# Substitutions in a minibinder against a Fido domain-containing protein

The target is a Fido domain-containing protein from Azospirillum.

Target sequence: MFHTTLSCPSWEYSTIPGHDDVLKQRAQAVLSHIGTASPTAVLFLASDTRTVHGTYFENLTPPGCDYYRGHYRGEKFPCLEGCEVGISSDPRVGHKAYSVPEKMKIFAKDMDEAVQSVDVAWAANNQVFSKAEKLYRSVRTVAALFVYFLEVHPYANGNGHMARFILIALLRRYGLFLSRWPIHPRPADPPYSKCIALYRDGHPIHLEKFILNCI

Starting binder sequence: MASGSFGFLGDLIESGEADDMSPEELVDLFRIAARAAGITDPDEYLEAMWELIRGLHEYKRYEYELTALEEALERFPDDPELRERYEEVKEMV

Here is the predicted structure of the unmutated complex.
Amino acid sequence: MFHTTLSCPSWEYSTIPGHDDVLKQRAQAVLSHIGTASPTAVLFLASDTRTVHGTYFENLTPPGCDYYRGHYRGEKFPCLEGCEVGISSDPRVGHKAYSVPEKMKIFAKDMDEAVQSVDVAWAANNQVFSKAEKLYRSVRTVAALFVYFLEVHPYANGNGHMARFILIALLRRYGLFLSRWPIHPRPADPPYSKCIALYRDGHPIHLEKFILNCI
Amino acid sequence: MASGSFGFLGDLIESGEADDMSPEELVDLFRIAARAAGITDPDEYLEAMWELIRGLHEYKRYEYELTALEEALERFPDDPELRERYEEVKEMV
């Protein structure tokens, strides 16, 4: 549970009976949807997850705060505009609510640029970039975007689910399918959380290796 | 320069990013990358392993190289070139 303002209910979807089964089923539905979407549509969904987030958490929000789903912290809704979040283990996580909408625009732009670079690598002949090289460049890029998204922490809850979705979606654009990296529940932990913490501390290789092992 | 199948490992060694890993962890990364890239042919796997071994030798990372050689010899125990390099590098650690 992350910190929220005292004037608004905490969003704890996990207290709702049946949430686990619903979230597992909806994860399958989301992955099925992107399997039929164009690469451009997949990139858009990864760069702006609000529609996915809204559908994914339907009927799992607190009474009176259904707008918690599908909207960023800092958007003009009573309990989102000033909604501050964080994790107890790392004060770097959870950018200030007022900054989140602009930071997500920057995130989308940064994703487009990073993905364009990876697209160029995949278009190259295997004699120029081997498959292993293409894989590692892809993994390095999605790891960075995954941690970047988690640091902004743009939702009142469900940030981990959307970060994991982004990573899956971007790799699928290159025909890379993951095992042991579900949207819900989180991947094997330990070491999942430790790999993320190490990334933030300047040791990205552990998370990158974890992701590569899921391909 | 001709790009090897595992040029990124050379980049990790050169940049110092490999120092975040133990010798065993680096060899594990190689195995994971080879599997993910679909390397099933023993000759292709051995060539990739030599690329790693030679890179580690070039940057004088002999403890890492010795561990890579141990892994290679587990897979190819009768390879005389691997055995010769193993004995050479063992004296360097």
């Amino acid at each position: 549970m992350f910190h929220t303002t005292l004037s608004c209910p905490s969003w704890e979807y996990s207290t709702i009976p049946g949430h686990d089964d619903v979230l597992k089923q909806r994860a399958q539905a989301v992955l099925s949807h992107i399997g039929t979407a164009s690469p451009t549509a997949v990139l858009f969904l990864a760069s702006d997850t609000r529609t996915v987030h809204g559908t994914y958490f339907e009927n799992l929000t607190p009474p009176g705060c259904d707008y918690y789903r599908g909207h960023y912290r800092g958007e003009k809704f009573p309990c989102l505009e000033g909604c501050e979040v964080g994790i107890s283990s790392d004060p770097r996580v959870g950018h200030k609510a007022y900054s989140v909408p602009e930071k997500m625009k920057i995130f989308a732009k940064d994703m487009d640029e990073a993905v364009q670079s990876v697209d160029v690598a995949w278009a190259a002949n295997n004699q120029v970039f081997s498959k292993a090289e293409k894989l590692y460049r892809s993994v390095r890029t999605v790891a960075a975007l995954f941690v970047y998204f988690l640091e902004v922490h743009p939702y009142a809850n469900g940030n981990g689910h959307m970060a994991r979705f982004i990573l899956i979606a971007l790799l699928r654009r290159y025909g890379l399918f993951l095992s042991r990296w579900p949207i819900h529940p989180r991947p094997a932990d330990p070491p999942y959380s430790k790999c993320i913490a190490l990334y933030r501390d300047g040791h990205p290789i552990h998370l990158e290796k974890f992701i590569l092992n899921c391909i | 320069m001709a790009s090897g199948s595992f040029g990124f490992l050379g980049d990790l060694i050169e940049s110092g990013e490999a120092d975040d890993m133990s010798p065993e962890e680096l060899v594990d990364l190689f195995r994971i990358a080879a599997r993910a890239a679909g390397i099933t042919d023993p000759d292709e796997y051995l060539e990739a392993m030599w690329e790693l071994i030679r890179g580690l030798h070039e940057y004088k990372r002999y403890e890492y190289e010795l561990t890579a050689l141990e892994e290679a010899l587990e897979r190819f125990p009768d390879d005389p070139e691997l055995r010769e390099r193993y004995e050479e590098v063992k004296e360097m650690v």

All structures and outcomes described here come from computation, and none is an experimental measurement.

## A33→V

With A33→V in the starting binder, affinity for the target will probably increase. A33, in the binder's second helix, only grazes target L212, whereas valine rests against both L212 and A132. Binder L29 also gains contact with target Y136, although binder L12 loses target I205 and binder D20 loses its hydrogen bond to target H203. The two added methyl groups plausibly fill spare room on a hydrophobic surface, and it may help that binder R35 no longer lies near the like-charged target R180. This variant becomes the template, the best design so far, on which the next substitution is made.

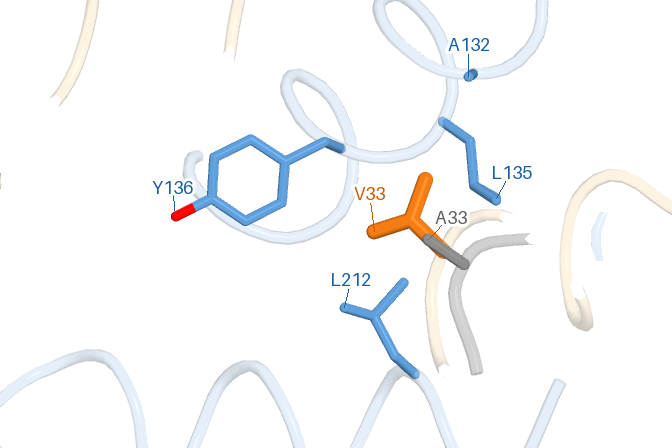
Binder A33→V, with the old side chain in gray, the new one in orange, and target A132, L135, Y136 and L212 in blue. Each close-up shows one of several predicted models, with close polar atoms joined by dashes; the text counts only contacts that most of the models share.

## F8→Y

If the binder undergoes F8→Y, its complex with the target is predicted to form much less readily. F8, in the first helix, lies against target A132, E133 and Y136. Tyrosine keeps the last two contacts but exchanges packing against A132 for a hydrogen bond to its backbone. Elsewhere, binder L9 reaches target Y136 and binder D20 regains its bond to target H203, while binder S5 loses its backbone bond to target S130, and binder E25 and D28 lose contacts with target K209. Accommodating the hydroxyl appears to shift the binder at a cost that the new bonds do not repay. The template keeps F8.

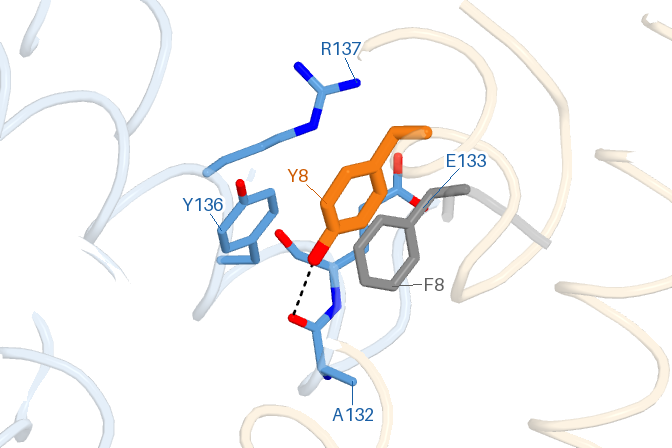
Binder F8→Y beside target A132, E133, Y136 and R137.

## E25→D

In this binder, E25→D boosts predicted binding. E25, in the second helix, makes a backbone hydrogen bond with target K209, whereas aspartate forms a salt bridge with that lysine. Both side chains are negative, so the likely advantage is geometric, with the shorter one placing its carboxylate better. Binder L29 loses its contact with target K209, but D25 joins V33 in the template.

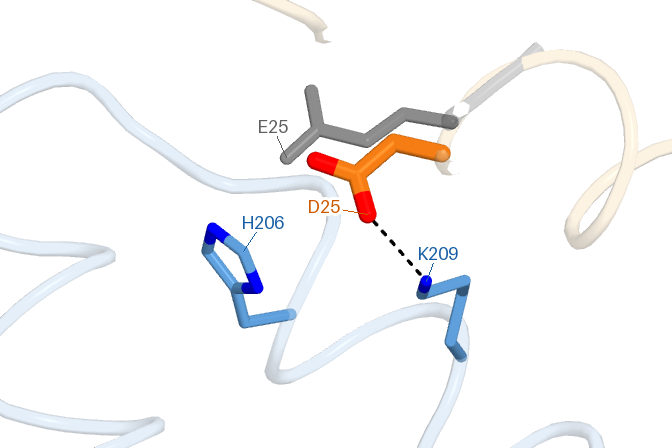
Binder E25→D with target H206 and K209.

## F8→Y in the presence of D25

The computed verdict on binding for F8→Y in the updated template is much worse. Phenylalanine here touches target A132, E133 and Y136 and makes a backbone hydrogen bond to E133. The tyrosine variant cannot be placed reliably on the target, so its contacts are unknown. Taken with the earlier result, this suggests that the site suits an aromatic ring without a polar tip. F8 stays.

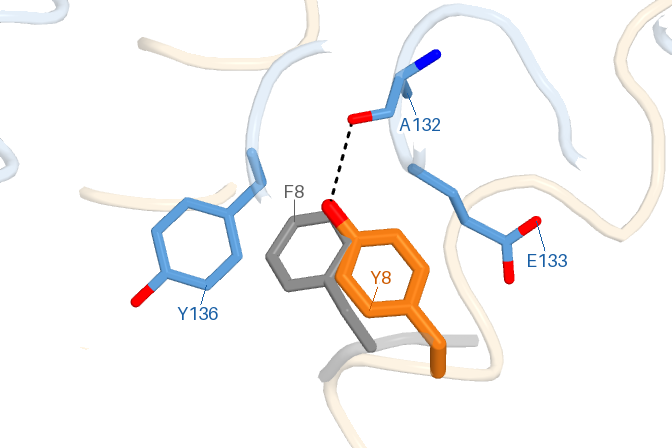
Binder F8→Y shown against target A132, E133 and Y136.

## V33→P

In the event of V33→P, affinity for the target is expected to fall sharply. Valine sits against target A132 and L212, while the proline variant has no dependable bound arrangement. Proline lacks the amide hydrogen needed for helical hydrogen bonding, so it probably distorts the second helix where that helix meets the target. The template retains V33.

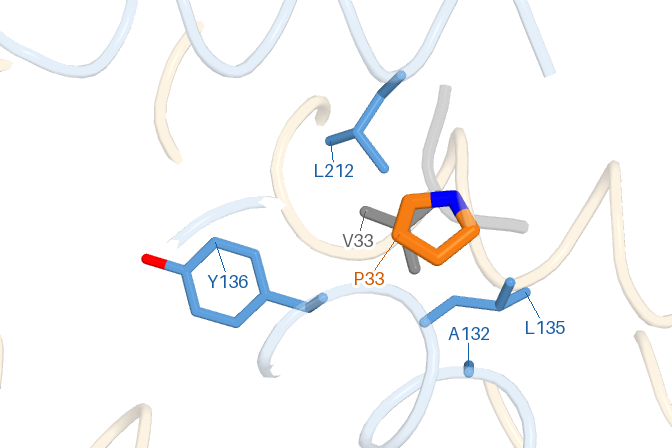
Binder V33→P among target A132, L135, Y136 and L212.

## D28→Q

If the binder undergoes D28→Q, the modelled complex forms far less readily. D28, in the second helix, lies alongside target K209 and forms a salt bridge with it. Glutamine remains against the lysine but offers only a neutral hydrogen bond. With no other contact changing, the loss of charge pairing is the most plausible cause, and D28 is kept.

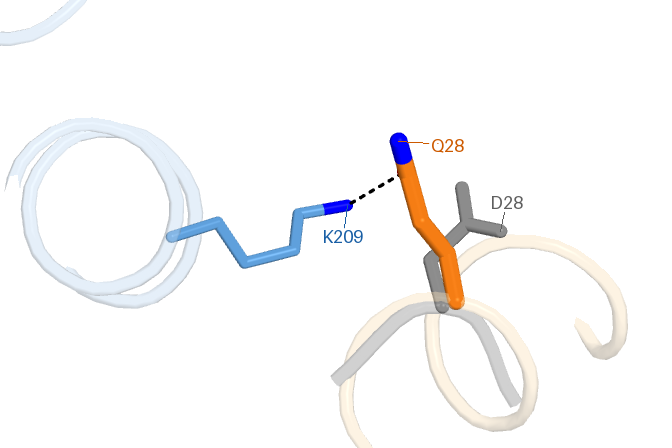
Binder D28→Q next to target K209.

## E17→P

In this binder, E17→P reduces predicted binding. E17, in the loop between the first two helices, forms a salt bridge with target R140, whereas proline makes no lasting contact. Binder G7 and F8 also lose their backbone hydrogen bonds to target E133. A new salt bridge from binder D11 to target R137 and renewed contacts between binder D20 and target H203 apparently fail to compensate. The penalty may reflect the missing charge, a stiffened loop or both. The template is unchanged.

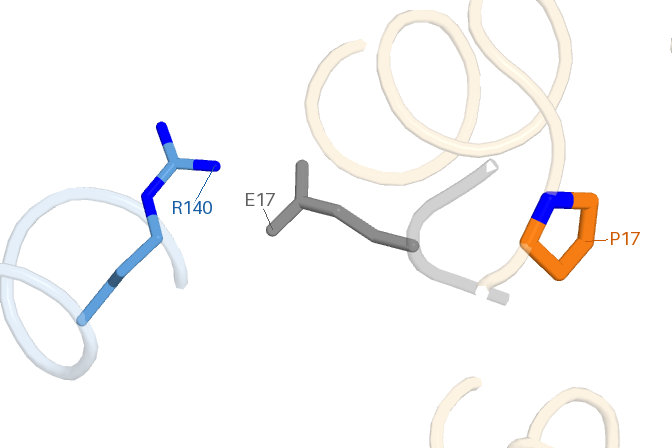
Binder E17→P with target R140.

## G7→R

The predicted verdict on binding for G7→R is about steady. G7, in the first helix, makes a backbone hydrogen bond to target E133, while arginine finds no consistent partner. Binder F8 also loses its backbone bond to target E133, and binder D20 gains a hydrogen bond to target H203. The backbone bonds therefore seem dispensable or readily offset, so their loss alone is unlikely to explain the E17→P result. G7 remains in the template.

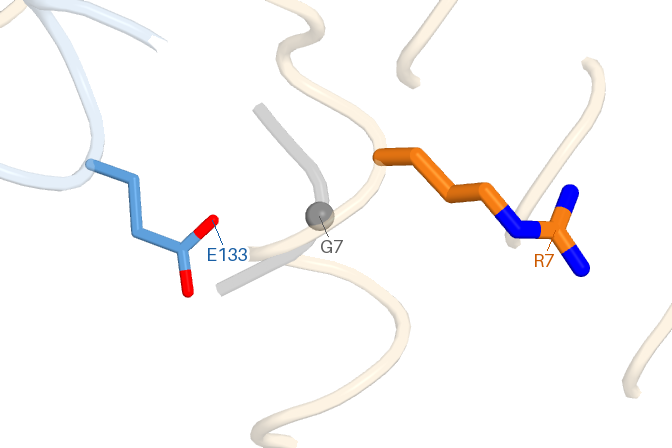
Binder G7→R near target E133.

## R35→I

With R35→I, affinity for the target will probably decrease. R35, in the second helix, hydrogen-bonds to target N213, and isoleucine has no persistent contact to replace that bond. Binder F8 also loses its packing against target A132, although binder D11 pairs with target R137 and binder V33 reaches target Y136. A long polar side chain seems better suited here than a shorter one that cannot donate a hydrogen bond. R35 is retained.

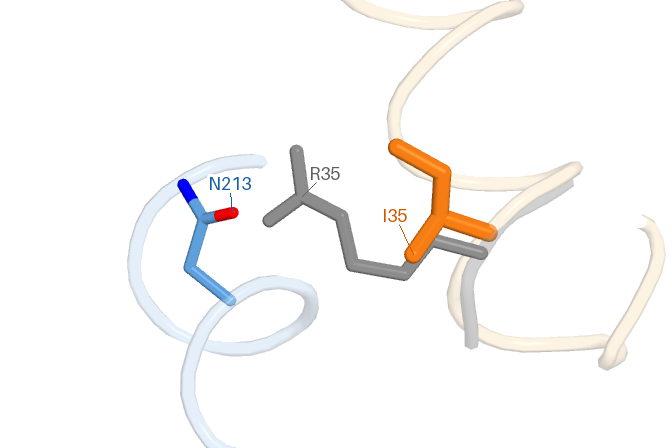
Binder R35→I alongside target N213.

## A36→Y

If the binder undergoes A36→Y, its complex is expected to form much less readily. A36, in the second helix, touches target I215. With tyrosine, the prediction settles on no trustworthy placement, leaving no new contacts to interpret. The large, rigid ring and its hydroxyl may simply not fit the space available. The substitution is not carried forward.

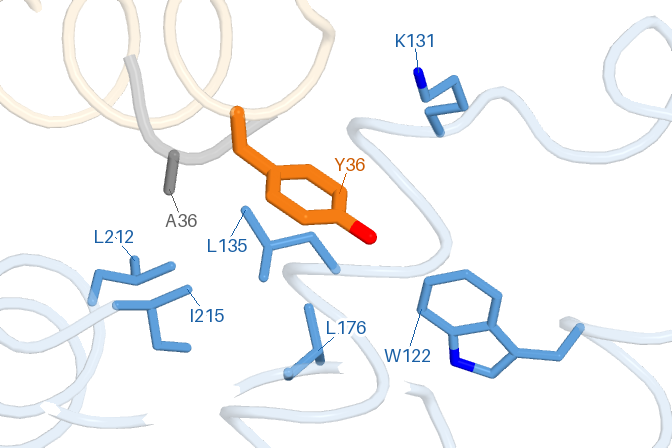
Binder A36→Y with target W122, K131, L135, L176, L212 and I215.

## D28→L

In this binder, D28→L greatly reduces computed binding. Aspartate provides both close contact and a salt bridge with target K209, whereas the leucine variant yields no reliable complex. Leucine resembles aspartate in branching but has no charge. Since both polar glutamine and nonpolar leucine fare badly, the negative charge is probably what matters, and the template keeps it.

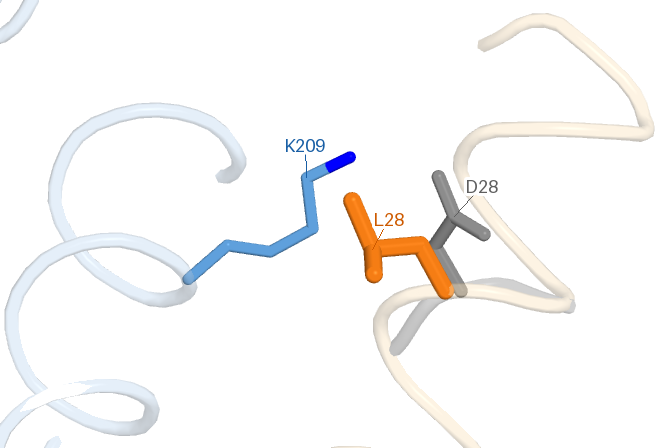
Binder D28→L beside target K209, with the variant laid onto the template's pose.

## L29→R

The modelled verdict on binding for L29→R is far worse. L29, in the second helix, nestles against target Y136 and I205, while the arginine variant's position on the target is uncertain. A long, positive side chain is likely to be awkward on this hydrophobic patch, both because of its size and because target K209 is nearby. L29 stays.

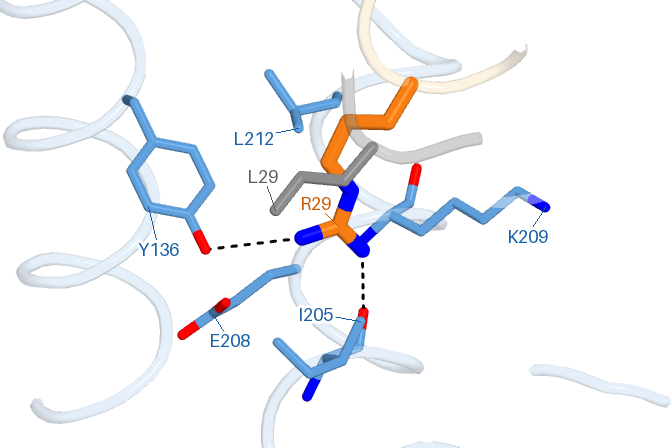
Binder L29→R amid target Y136, I205, E208, K209 and L212.

## L29→F

In the event of L29→F, affinity is predicted to drop steeply. Phenylalanine preserves leucine's contacts with target Y136 and I205 and adds K209 and L212. Binder D20 gains contacts with target H203, and the only loss is the backbone bond from binder G7 to target E133, which G7→R gives up without evident harm. The contacts thus do not explain the result. Crowding is one possibility that would fit both phenylalanine and arginine. The template again keeps leucine.

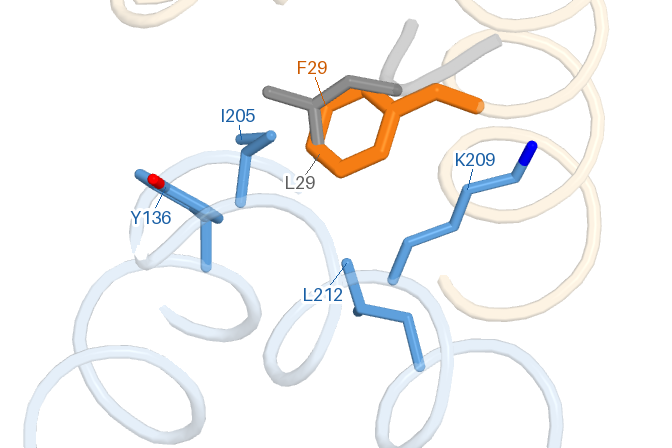
Binder L29→F with target Y136, I205, K209 and L212.

## A36→I

If the binder undergoes A36→I, its complex is predicted to form more readily. Alanine reaches only target I215, whereas isoleucine also meets L135 and L212. Binder D20 now rests against and hydrogen-bonds to target H203, and binder L29 exchanges target Y136 for K209. Set beside the tyrosine result, this suggests a hydrophobic recess that alanine underfills and a medium aliphatic side chain fits. I36 enters the template with D25 and V33.

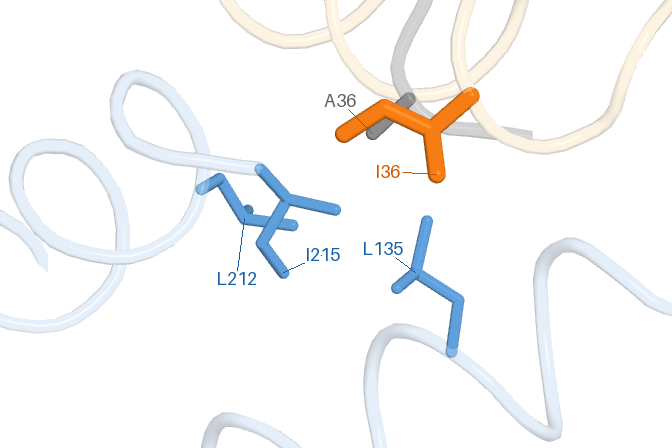
Binder A36→I beside target L135, L212 and I215.

## D20→Y

In this binder, D20→Y leaves predicted binding essentially unaltered. D20, in the loop before the second helix, touches and hydrogen-bonds to target H203 and makes a backbone hydrogen bond with target H206. Tyrosine loses only the hydrogen bond to H203. That bond comes and goes across the variants without tracking their outcomes, so it probably contributes little. The template retains D20.

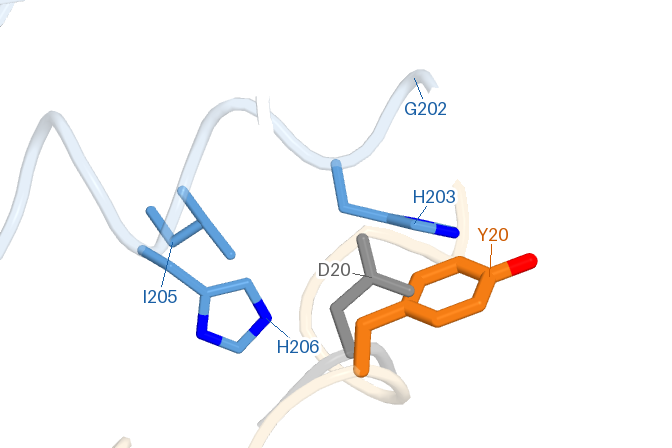
Binder D20→Y near target G202, H203, I205 and H206.

## M21→L

The computed verdict on binding for M21→L is an improvement. M21, in the same loop, contacts target I205, and leucine lies against both I205 and K209. Binder D20 gains packing against target H206, while binder I32 loses contact with target K209. Being branched and less flexible than methionine, leucine may seat the loop more snugly against the target. The substitution is carried forward.

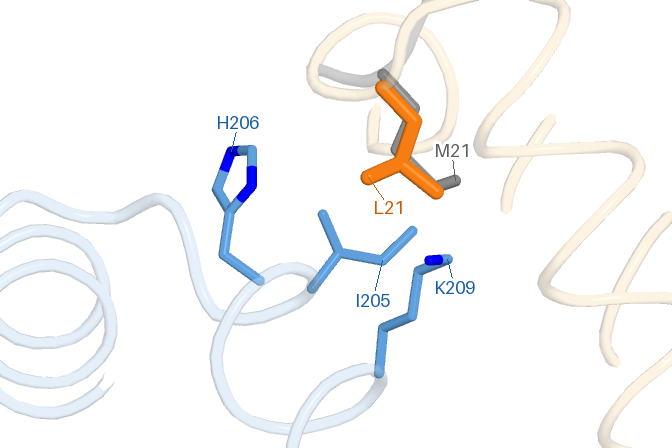
Binder M21→L with target I205, H206 and K209.

## M21→L/E25→D/A33→V/A36→I

The best design overall carries M21→L/E25→D/A33→V/A36→I. It is predicted to bind far better than the starting design, and its interface is modelled with confidence.

Final binder sequence: MASGSFGFLGDLIESGEADDLSPEDLVDLFRIVARIAGITDPDEYLEAMWELIRGLHEYKRYEYELTALEEALERFPDDPELRERYEEVKEMV

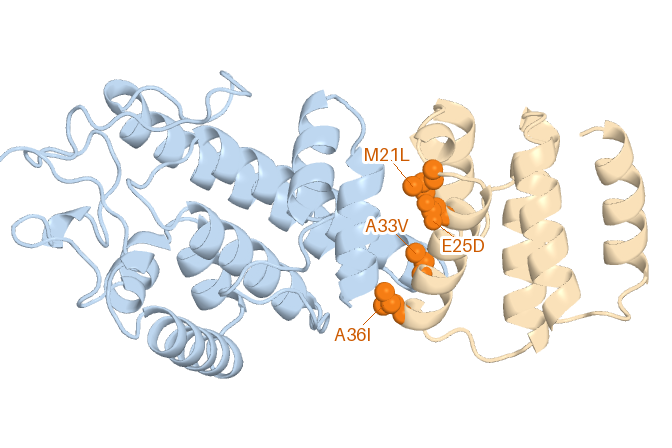
The whole final complex, with the target in pale blue, the binder in pale orange, and the side chains changed by M21→L/E25→D/A33→V/A36→I as orange spheres.

## What the predictions favor against this target

The predictions favor closely fitted nonpolar side chains over the target surface formed by A132, L135, Y136, I205, L212 and I215. On the binder, this means phenylalanine at position 8, leucine at 21 and 29, valine at 33 and isoleucine at 36. Binder F6, L12, I32 and A37 also touch this surface, though no variant tests them.

Around that core, the predictions favor acidic residues facing the target's basic ones, above all binder D28 opposite target K209, and also binder E17 opposite target R140. Aspartate is preferred to glutamate at binder position 25, although its salt bridge is not evident in the final model. Position 35 appears to suit a long hydrogen-bond donor, and its arginine ends up bonded to the backbone of target I215. Binder positions 7 and 20 each tolerate the one replacement tried.

The changes to avoid in the binder, according to these predictions, are a hydroxyl on the ring at 8, loss of the negative charge at 28, a larger or positively charged residue at 29, isoleucine at 35, tyrosine at 36, and proline at 17 or 33. Modest aliphatic enlargement is favored where alanine seems to leave room, but touching more target residues does not by itself improve predicted binding.